# Antibody Fv designs against a Bacilli hydrocarbon binding protein

Target, a hydrocarbon binding protein from Bacilli: MAFLMQDNFYELANADKQPKSTLAVALIRDALLPEILGADNNILYWAGKRLARNFPIAKDEEIPVFFEQADWGELKRIKSKKDQQYFQLTGDVVKMRQKLNPKSEFLLEAGFLAETIQNQLGFITEVVIDKKTHDSVTFLAQIDPKDAIDLDSVDERKPLTIEPLSLDVADEPEAEENDKA

Starting Fv, numbered sequentially along each chain: VH: QVQLVQSGAEVKKPGASVKVSCKASGYDFMFTELHWVRQAPGQGLEWMGTIRFQSVYKNYAQKFQGRVSMTRDTSTSTVYMELSSLRYEDTAVYYCARSPSWFARDVDSSNGDYFDYWGQGTLVTVSS VL: QSVLTQPASVSGSPGQSITISCTGTSSDIGKYSYISWYQQHPGKAPKLMIYEDKKRPSGVSSRFSGSKSGNTASLTISGLQAEDEADYYCFSELKGGGYVFGGGTKLTVL

A model of the two together, with the target as the first chain:
């Protein structure tokens, strides 16, 4: 069945930032979906990739903003080794999901991240869970620079318009030198 | 060594199109974006648009929507900017410029965009 | 017309300090945008001097410093030298995904 979505789904769903019930989200994500999928959570990784195709994010700095808006947690890049990129997901929602079920999965987020990075860079990208603690999840994004997407077979996509995060610390009067060579 | 080498100067008539090339070398292209910036004689810098080598995404300044097309040839690490329906006011030096992608930045850096390397510029003159 | 306003020209004598301002026409610059600064000598491509408001790339003299307060960024050049005579541009990302340069400031060293 094709995924049906209005052109302005993101804008409409994100326009009202009312607080949401933890129970409402948990019933869907942590109770209902596991019941529907049974023991095989691997489909959530592919579902995450499908979500990313419907919610295209063109800029790397927009990915953490979307994660916050979707209430998936606070996403930060913590290590960069070119084709191996480490992202850590933290925050109250991550703690709560693991408190509800210590075996909770984060495959939807992993698949979303994989497809998003792949579209931003144009190389096949997969994401695995590198480490999981009671209050954090670390993703490893593995980018294959030898396996480029065939851009001739992909239509040009219109990405989401995402409001950037505030830069509240931008006025600090510090002398800094660039250590980057 | 990072280099951005652009095609040579061009003279075009009003209504024609021009296609300027920018060949990148000396670094891993997977992690960078290329931008086009122009400068009319005696005037300031004007951003035209952004393209990443393999990305499915492009971003053009509203002023040039419908007249600009940015394409790439990943096998030669070359990006092209084509400006159509040329006018006399399109006479300018056209630069390509690199901004680092988030993969090329230090994890301790903020994710601001900036242009660390520039091509030499390509003079495009529109005259009858 | 640019959304980033710079003075058209500034001047100073060798050894002095000067400051070039860059002011946004909306309050968004201070909250959402990093500023970078570019030096351009006649007939040459621009050169990055400051990025992310106050960081210097390798090879740029510590005489160049950047700051941002509210909706105004500043480039300060201390110990002014003849070779500093050039055009200077600030640059920012616009809310909504575009980019803009300031109108440019011609620095004259007397």
């Amino acid at each position: 069945m094709a995924f049906l979505m209005q052109d302005n789904f993101y804008e409409l769903a994100n326009a009202d930032k009312q607080p949401k019930s933890t129970l409402a989200v948990a019933l869907i994500r942590d109770a209902l979906l596991p019941e529907i999928l049974g023991a095989d959570n691997n489909i959530l990784y592919w579902a995450g990739k499908r979500l990313a195709r419907n919610f295209p994010i063109a800029k790397d700095e927009e990915i953490p903003v979307f994660f916050e808006q979707a209430d998936w947690g606070e996403l930060k890049r913590i290590k960069s080794k070119k084709d191996q990129q480490y992202f850590q997901l933290t925050g109250d929602v991550v703690k709560m999901r693991q408190k509800l079920n210590p075996k909770s999965e984060f495959l939807l987020e992993a698949g979303f991240l994989a497809e998003t990075i792949q579209n931003q860079l144009g190389f096949i990208t997969e994401v695995v869970i590198d480490k999981k603690t009671h209050d954090s999840v670390t993703f490893l994004a593995q980018i294959d620079p030898k396996d480029a997407i065939d851009l001739d077979s992909v239509d040009e996509r219109k990405p989401l318009t995402i409001e950037p995060l505030s830069l509240d610390v931008a006025d600090e009067p510090e002398a800094e030198e660039n250590d980057k060579a | 060594q990072v280099q951005l080498v652009q095609s040579g100067a061009e003279v075009k008539k009003p209504g024609a199109s021009v296609k300027v090339s920018c060949k990148a070398s000396g670094y891993d292209f997977m992690f960078t974006e290329l931008h086009w910036v122009r400068q009319a004689p005696g005037q300031g810098l004007e951003w035209m648009g952004t393209i990443r080598f393999q990305s499915v995404y492009k971003n053009y300044a509203q002023k040039f929507q419908g007249r600009v097309s940015m394409t790439r040839d990943t096998s030669t690490s070359t990006v092209y900017m084509e400006l159509s329906s040329l006018r006399y006011e399109d006479t300018a030096v056209y630069y390509c410029a690199r901004s680092p992608s988030w993969f090329a930045r230090d994890v301790d850096s903020s994710n601001g965009d900036y242009f660390d390397y520039w091509g030499q510029g390509t003079l495009v003159t529109v005259s009858s | 017309q640019s959304v980033l306003t710079q003075p058209a020209s500034v001047s100073g004598s060798p050894g002095q300090s000067i400051t070039i301002s860059c002011t946004g026409t909306s309050s968004d610059i201070g909250k959402y945008s990093y500023i970078s600064w570019y030096q351009q000598h006649p007939g040459k491509a621009p050169k990055l001097m400051i990025y992310e408001d106050k960081k210097r790339p390798s090879g740029v003299s510590s005489r160049f410093s950047g700051s941002k307060s509210g909706n105004t960024a500043s480039l300060t050049i201390s110990g002014l030298q003849a070779e500093d005579e050039a055009d200077y541009y600030c640059f920012s990302e616009l809310k909504g995904g575009g980019y803009v340069f300031g109108g440019g400031t011609k620095l004259t060293v007397l």

All structures and binding outcomes here were computed, and none was tested by experiment.

Mutant 1. With heavy-chain Y57K + light-chain K54L, predicted binding weakened sharply relative to the template (the best design so far, here the starting Fv). Heavy-chain Y57, in CDR-H2, had rested against target P56, I57, A58, N119, Q120 and P159, whereas light-chain K54 only grazed target E174. The mutant could not be placed reliably. Replacing a broad ring with a flexible, charged chain was the likelier cause, and both mutations were dropped.

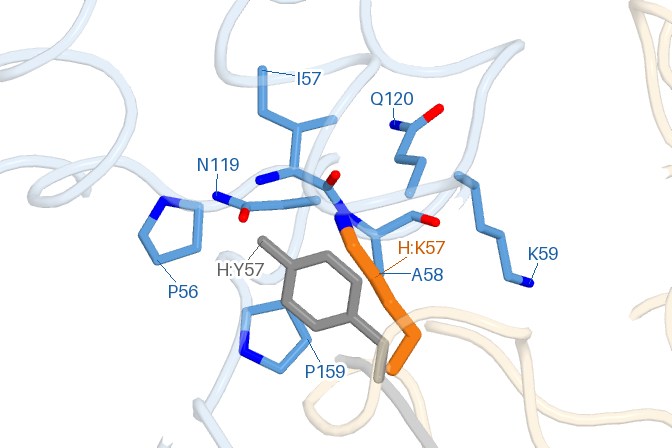
Heavy-chain Y57K, laid onto the template's pose, near target P56, I57, A58 and P159, with the old side chain gray, the new one orange and target residues blue. In every panel, a dashed line is a polar contact in that particular model; the discussion ignores those that don't recur across predictions.

Mutant 2. The binder was changed by heavy-chain Y57F + F103L and light-chain K54S, with no net effect on predicted binding. F57 kept the tyrosine's contacts, suggesting that the ring mattered more than the hydroxyl. In CDR-H3, L103 still met target Q85, L121 and I143, losing I117 but adding a backbone hydrogen bond to S80. Light-chain S54 made no lasting contact. The template stayed.

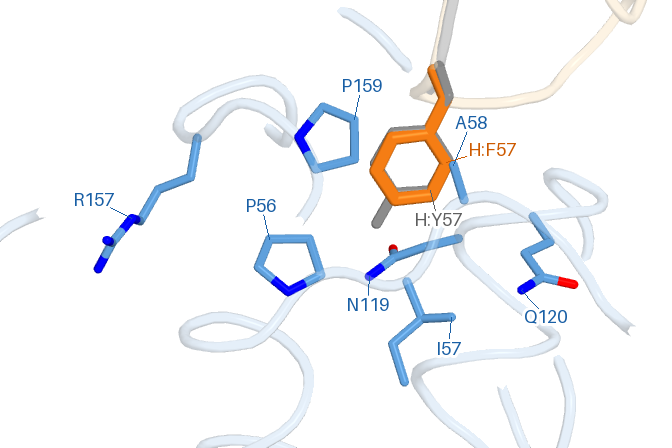
Heavy-chain Y57F beside target P56, I57, A58, N119, Q120 and P159.

Mutant 3. When light-chain K95F was introduced, the modelled complex was about as tight as before. This CDR-L3 position traded a salt bridge to target E163 for ring contacts with target E61, E62, V65 and P164. The pose shifted, and light-chain K31 lost its backbone hydrogen bond to target L167. Gains and losses apparently cancelled, and the mutation was not kept.

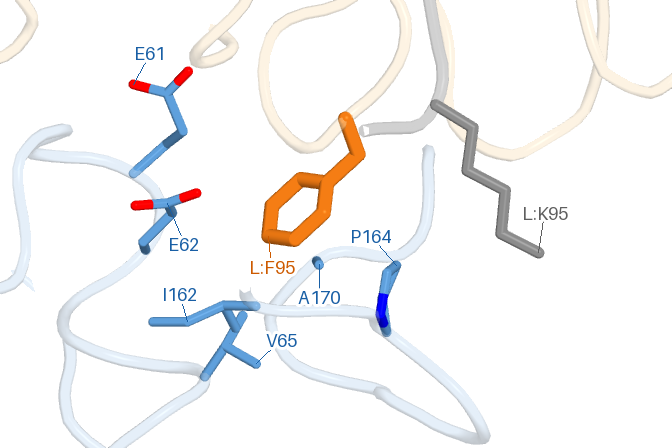
Light-chain K95F near target E61, E62, V65 and P164, with the template laid onto the new pose.

Mutant 4. As a result of light-chain G96S, predicted affinity was neither gained nor lost. Neither residue made a lasting target contact from this CDR-L3 position, so the template stayed.

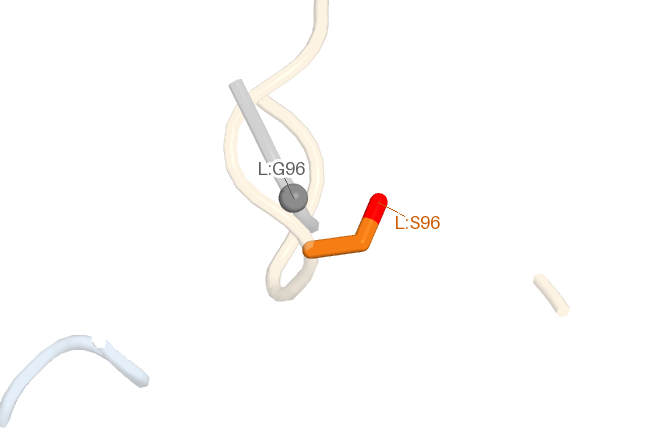
Light-chain G96S, with no target residue close enough to draw.

Mutant 5. Carrying light-chain R56K, the binder matched the template in predicted binding. The CDR-L2 arginine had formed a salt bridge with target E177 and a backbone hydrogen bond with target N178, and lysine kept neither. These contacts with the target's C-terminal tail seemed to contribute little. The template stayed.

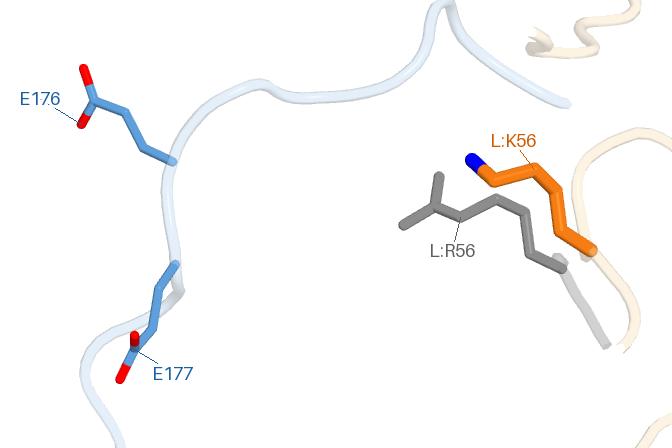
Light-chain R56K near target E176 and E177.

Mutant 6. The predicted interaction between the target and the heavy-chain S55G mutant benefited. The CDR-H2 serine had hydrogen-bonded to the backbone of target N119 and Q120, whereas glycine only brushed that stretch. However, heavy-chain Q54 gained contact with target A148, and heavy-chain F103 gained a backbone hydrogen bond to target Q85. Removing the side chain may have let the loops settle closer. This became the template.

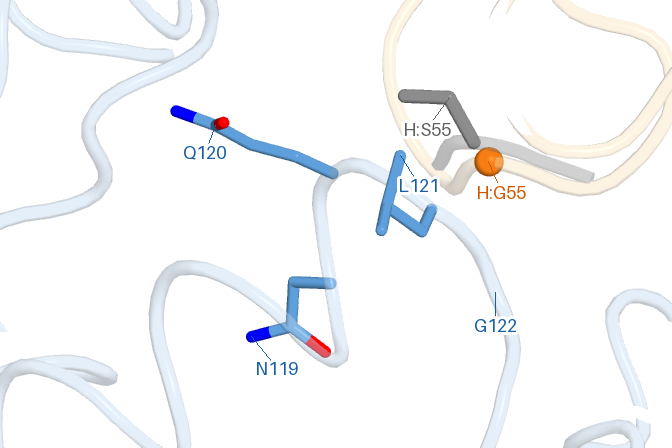
Heavy-chain S55G beside target N119, Q120, L121 and G122.

Mutant 7. With heavy-chain F103L + A104G, predicted binding improved. L103 kept the phenylalanine's contacts with target F87, I117 and L121, and its backbone bonded to target D60 and Q85 instead of S80 and Q85. Heavy-chain S101 gained a hydrogen bond to target D60. Position 104 had no lasting contact before or after, although glycine may have helped CDR-H3 bend. Their effects could not be separated, and both mutations entered the template.

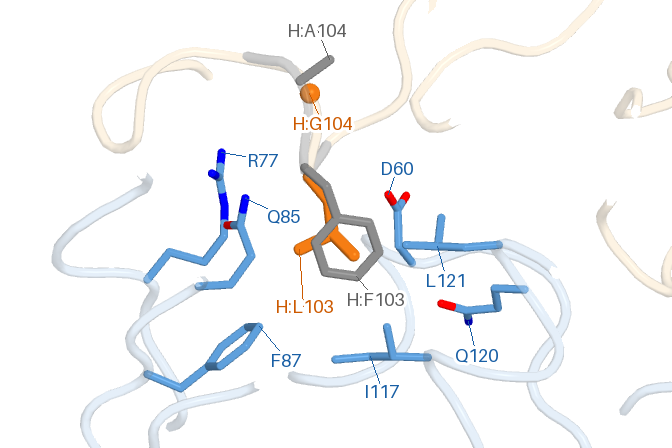
Heavy-chain F103L + A104G near target D60, Q85, F87, I117 and L121.

Mutant 8. Heavy-chain L103V + N111E and light-chain G96R were introduced, and severe impairment of predicted binding followed. The shorter V103 retained only target L121 and lost both backbone hydrogen bonds. In CDR-H3, N111 had lain against target E61, while E111 put a negative charge near target D60. Light-chain R96 made no lasting contact, and the pose shifted. Poorer hydrophobic filling and charge repulsion were both plausible causes. None was kept.

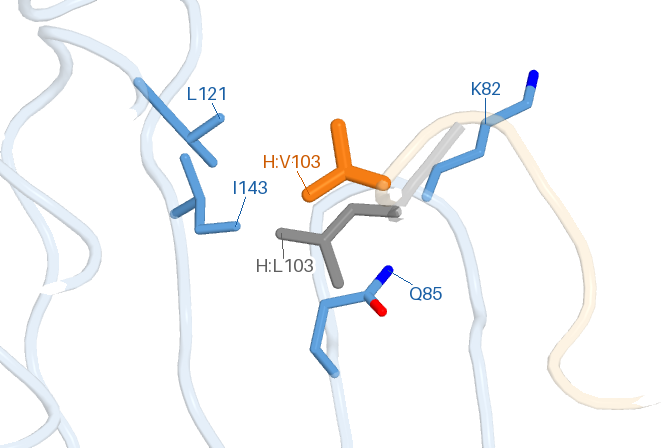
Heavy-chain L103V near target K82, Q85, L121 and I143, with the template laid onto the new pose.

Mutant 9. When heavy-chain Q54R + K58I + D106P were introduced, the modelled complex was tighter. R54 stayed against target F123 and A148 but lost the glutamine's hydrogen bonds to the backbone of target G122 and I149. Position 58 remained out of contact. P106 preserved a backbone hydrogen bond to target R77, and heavy-chain L103 gained another. Proline may have stiffened CDR-H3 usefully, but the contacts did not clearly explain the gain. All three entered the template.

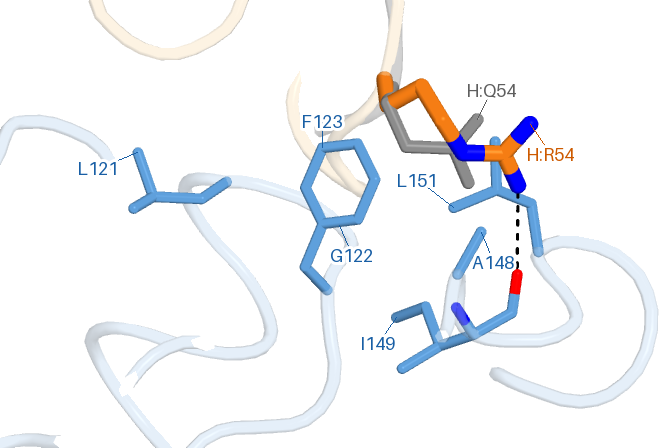
Heavy-chain Q54R near target G122, F123, A148, I149 and L151.

Mutant 10. As a result of heavy-chain R54K + G55N + S109D, much predicted affinity was lost. K54 met target L151 instead of F123 and A148, while N55 and D109 made no lasting contact. The pose shifted, breaking the hydrogen bonds from heavy-chain R52 and V56 to the backbone of target Q120 and N119. Crowding at position 55 would fit glycine's earlier advantage over serine, though it was not isolated here. The template stayed.

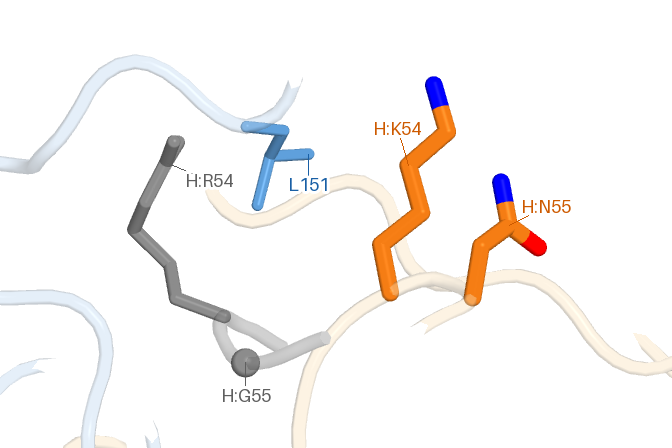
Heavy-chain R54K + G55N with target L151, the template laid onto the new pose.

Mutant 11. Carrying heavy-chain Y57F and light-chain G30R + K95Y, the binder was essentially unchanged in predicted binding. F57 kept every ring contact except target E156. In CDR-L1, R30 formed salt bridges with target E62 and E163 but also approached the positive target K59, perhaps offsetting them. Light-chain Y95 lay against target E163, which the lysine had only skimmed in this template. None was kept.

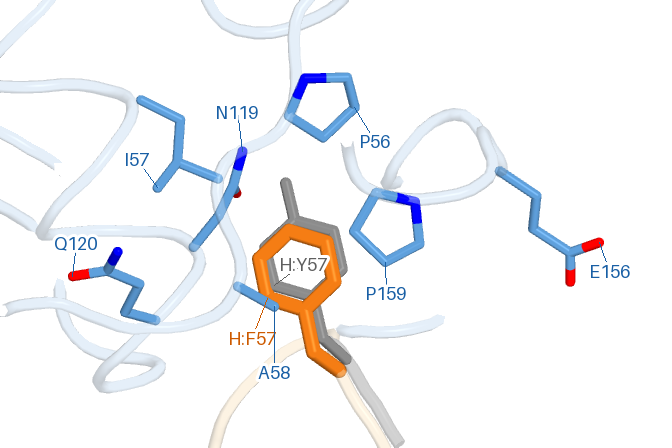
Heavy-chain Y57F beside target P56, I57, A58, E156 and P159.

Mutant 12. The predicted interaction between the target and the heavy-chain W102R + G104Y, light-chain K31V mutant suffered greatly. No dependable pose emerged. W102, in CDR-H3, had covered target D60, E61, P64, R77 and F87, and arginine probably could not replace that flat surface. Tyrosine may also have crowded the loop at 104, and light-chain K31 had supplied a backbone bond to target L167. All three were dropped.

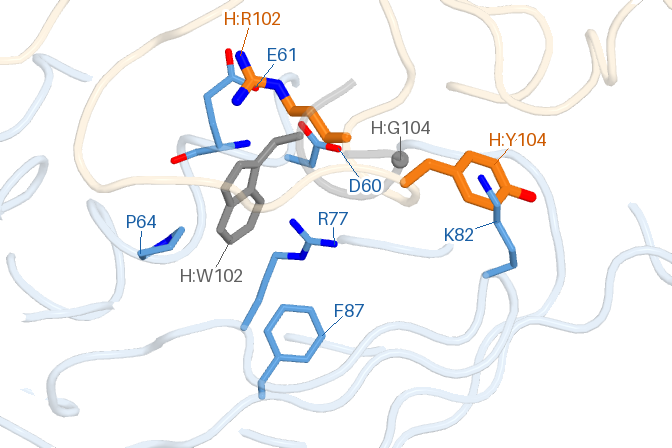
Heavy-chain W102R + G104Y, laid onto the template's pose, near target D60, E61, P64, R77 and F87.

Mutant 13. With heavy-chain D108I + N111L, predicted binding weakened sharply. Position 108 went from no lasting contact to grazing target L165 and D171, and position 111 left target E61 for P164. The pose shifted, and heavy-chain W102 also lost target E61. Two hydrophobic side chains may have drawn this polar stretch of CDR-H3 out of place. The template stayed.

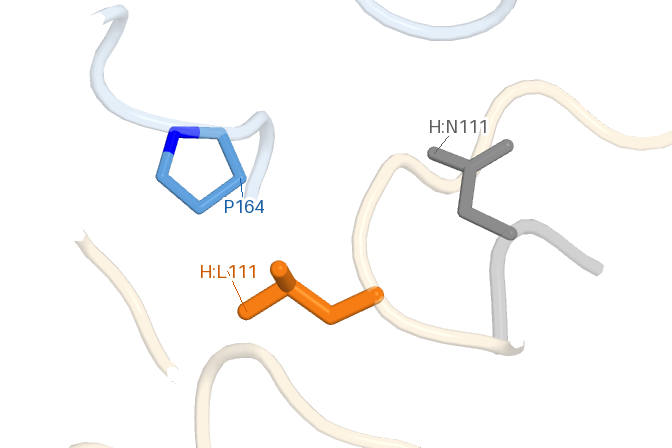
Heavy-chain N111L near target P164, with the template laid onto the new pose.

Mutant 14. The binder was changed by heavy-chain Y57F + W102H, and predicted binding was impaired. H102 kept the backbone bonds to target D60 and R77, but its smaller ring no longer lay against target P64, R77 or F87. Heavy-chain L103 also lost target I117. F57 gave up only target E156 and had appeared in two neutral mutants, making histidine the likelier cause. Neither was kept.

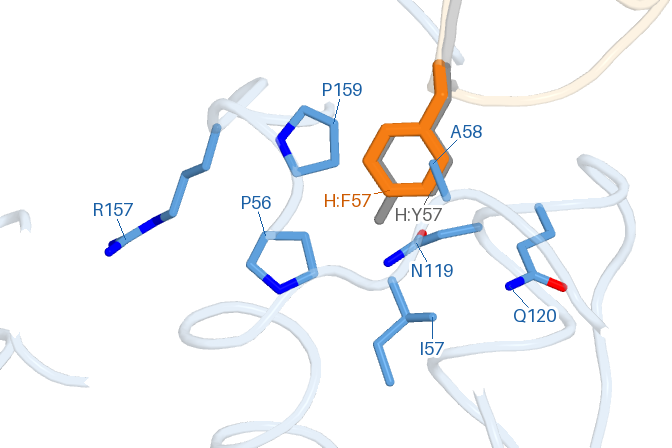
Heavy-chain Y57F beside target P56, I57, A58, N119 and Q120.

Mutant 15. When light-chain G30S + Y34F were introduced, the modelled complex was about as tight as the template's. Both CDR-L1 positions lost contact with target L167, which G30 had only brushed, suggesting that these contacts were dispensable. The template stayed.

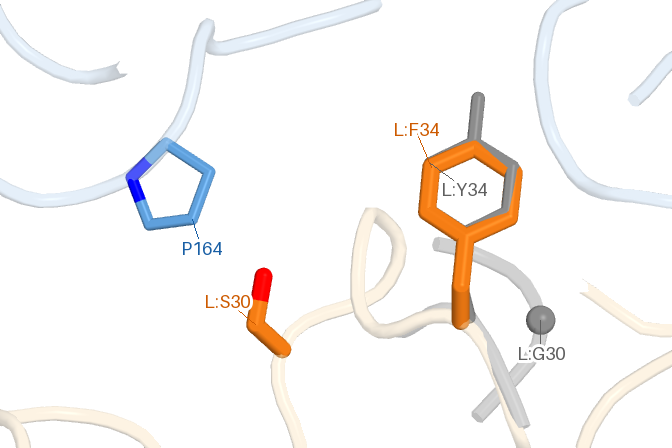
Light-chain G30S + Y34F with target P164, the template laid onto the new pose.

Mutant 16. As a result of light-chain G30F, predicted affinity was neither gained nor lost. Like glycine, phenylalanine only grazed target L167, so the ring apparently found little surface to bury. It was not kept.

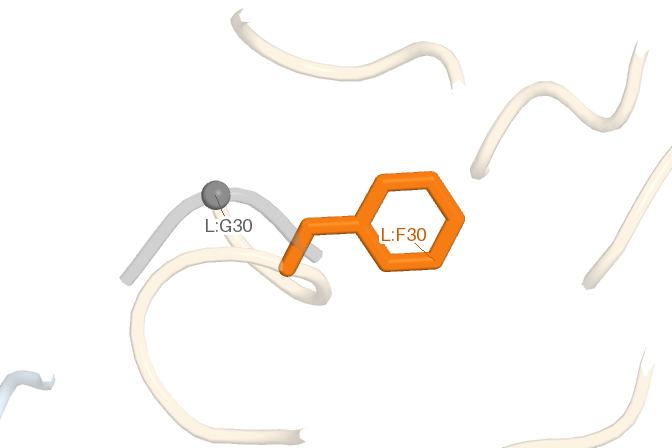
Light-chain G30F, with no target residue close enough to draw.

The best design was mutant 9, which carried heavy-chain Q54R + S55G + K58I + F103L + A104G + D106P and the original light chain. Its predicted binding was far better than that of the starting Fv, and its interface was modelled with confidence.

Final Fv: VH: QVQLVQSGAEVKKPGASVKVSCKASGYDFMFTELHWVRQAPGQGLEWMGTIRFRGVYINYAQKFQGRVSMTRDTSTSTVYMELSSLRYEDTAVYYCARSPSWLGRPVDSSNGDYFDYWGQGTLVTVSS VL: QSVLTQPASVSGSPGQSITISCTGTSSDIGKYSYISWYQQHPGKAPKLMIYEDKKRPSGVSSRFSGSKSGNTASLTISGLQAEDEADYYCFSELKGGGYVFGGGTKLTVL

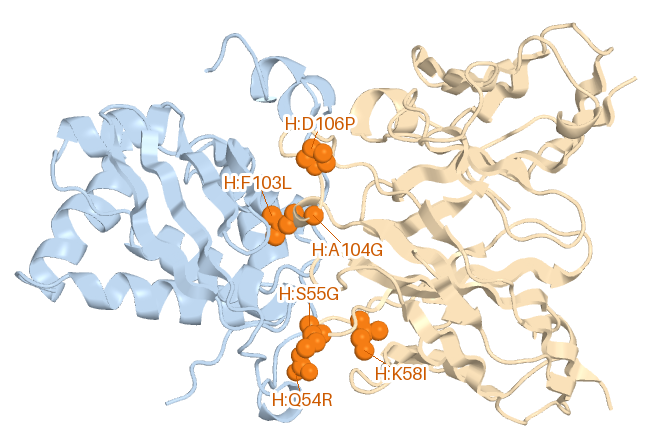
The final complex, with the target pale blue, the binder pale orange and side chains that differ from the start as orange spheres.

Overall, the predictions favored an interface carried by the heavy chain. In CDR-H3, they favored tryptophan at 102 against target P64, R77 and F87, leucine at 103 against target F87 and I117, and backbone hydrogen bonds to target D60, R77 and Q85. Glycine at 104 and proline at 106 arrived in improved mutants, though neither was tested alone. In CDR-H2, they favored glycine at 55, an aromatic ring at 57 against target P56, I57 and A58, and intact bonds from R52 and V56 to the backbone of target Q120 and N119.

The changes to avoid, all inferred from combined mutants, were heavy-chain lysine at 57, asparagine at 55, arginine or histidine at 102, valine at 103, and an acidic or hydrophobic replacement for N111 beside target D60 and E61. Light-chain mutations at 30, 34, 56, 95 and 96 brought no predicted gain, even when they added salt bridges.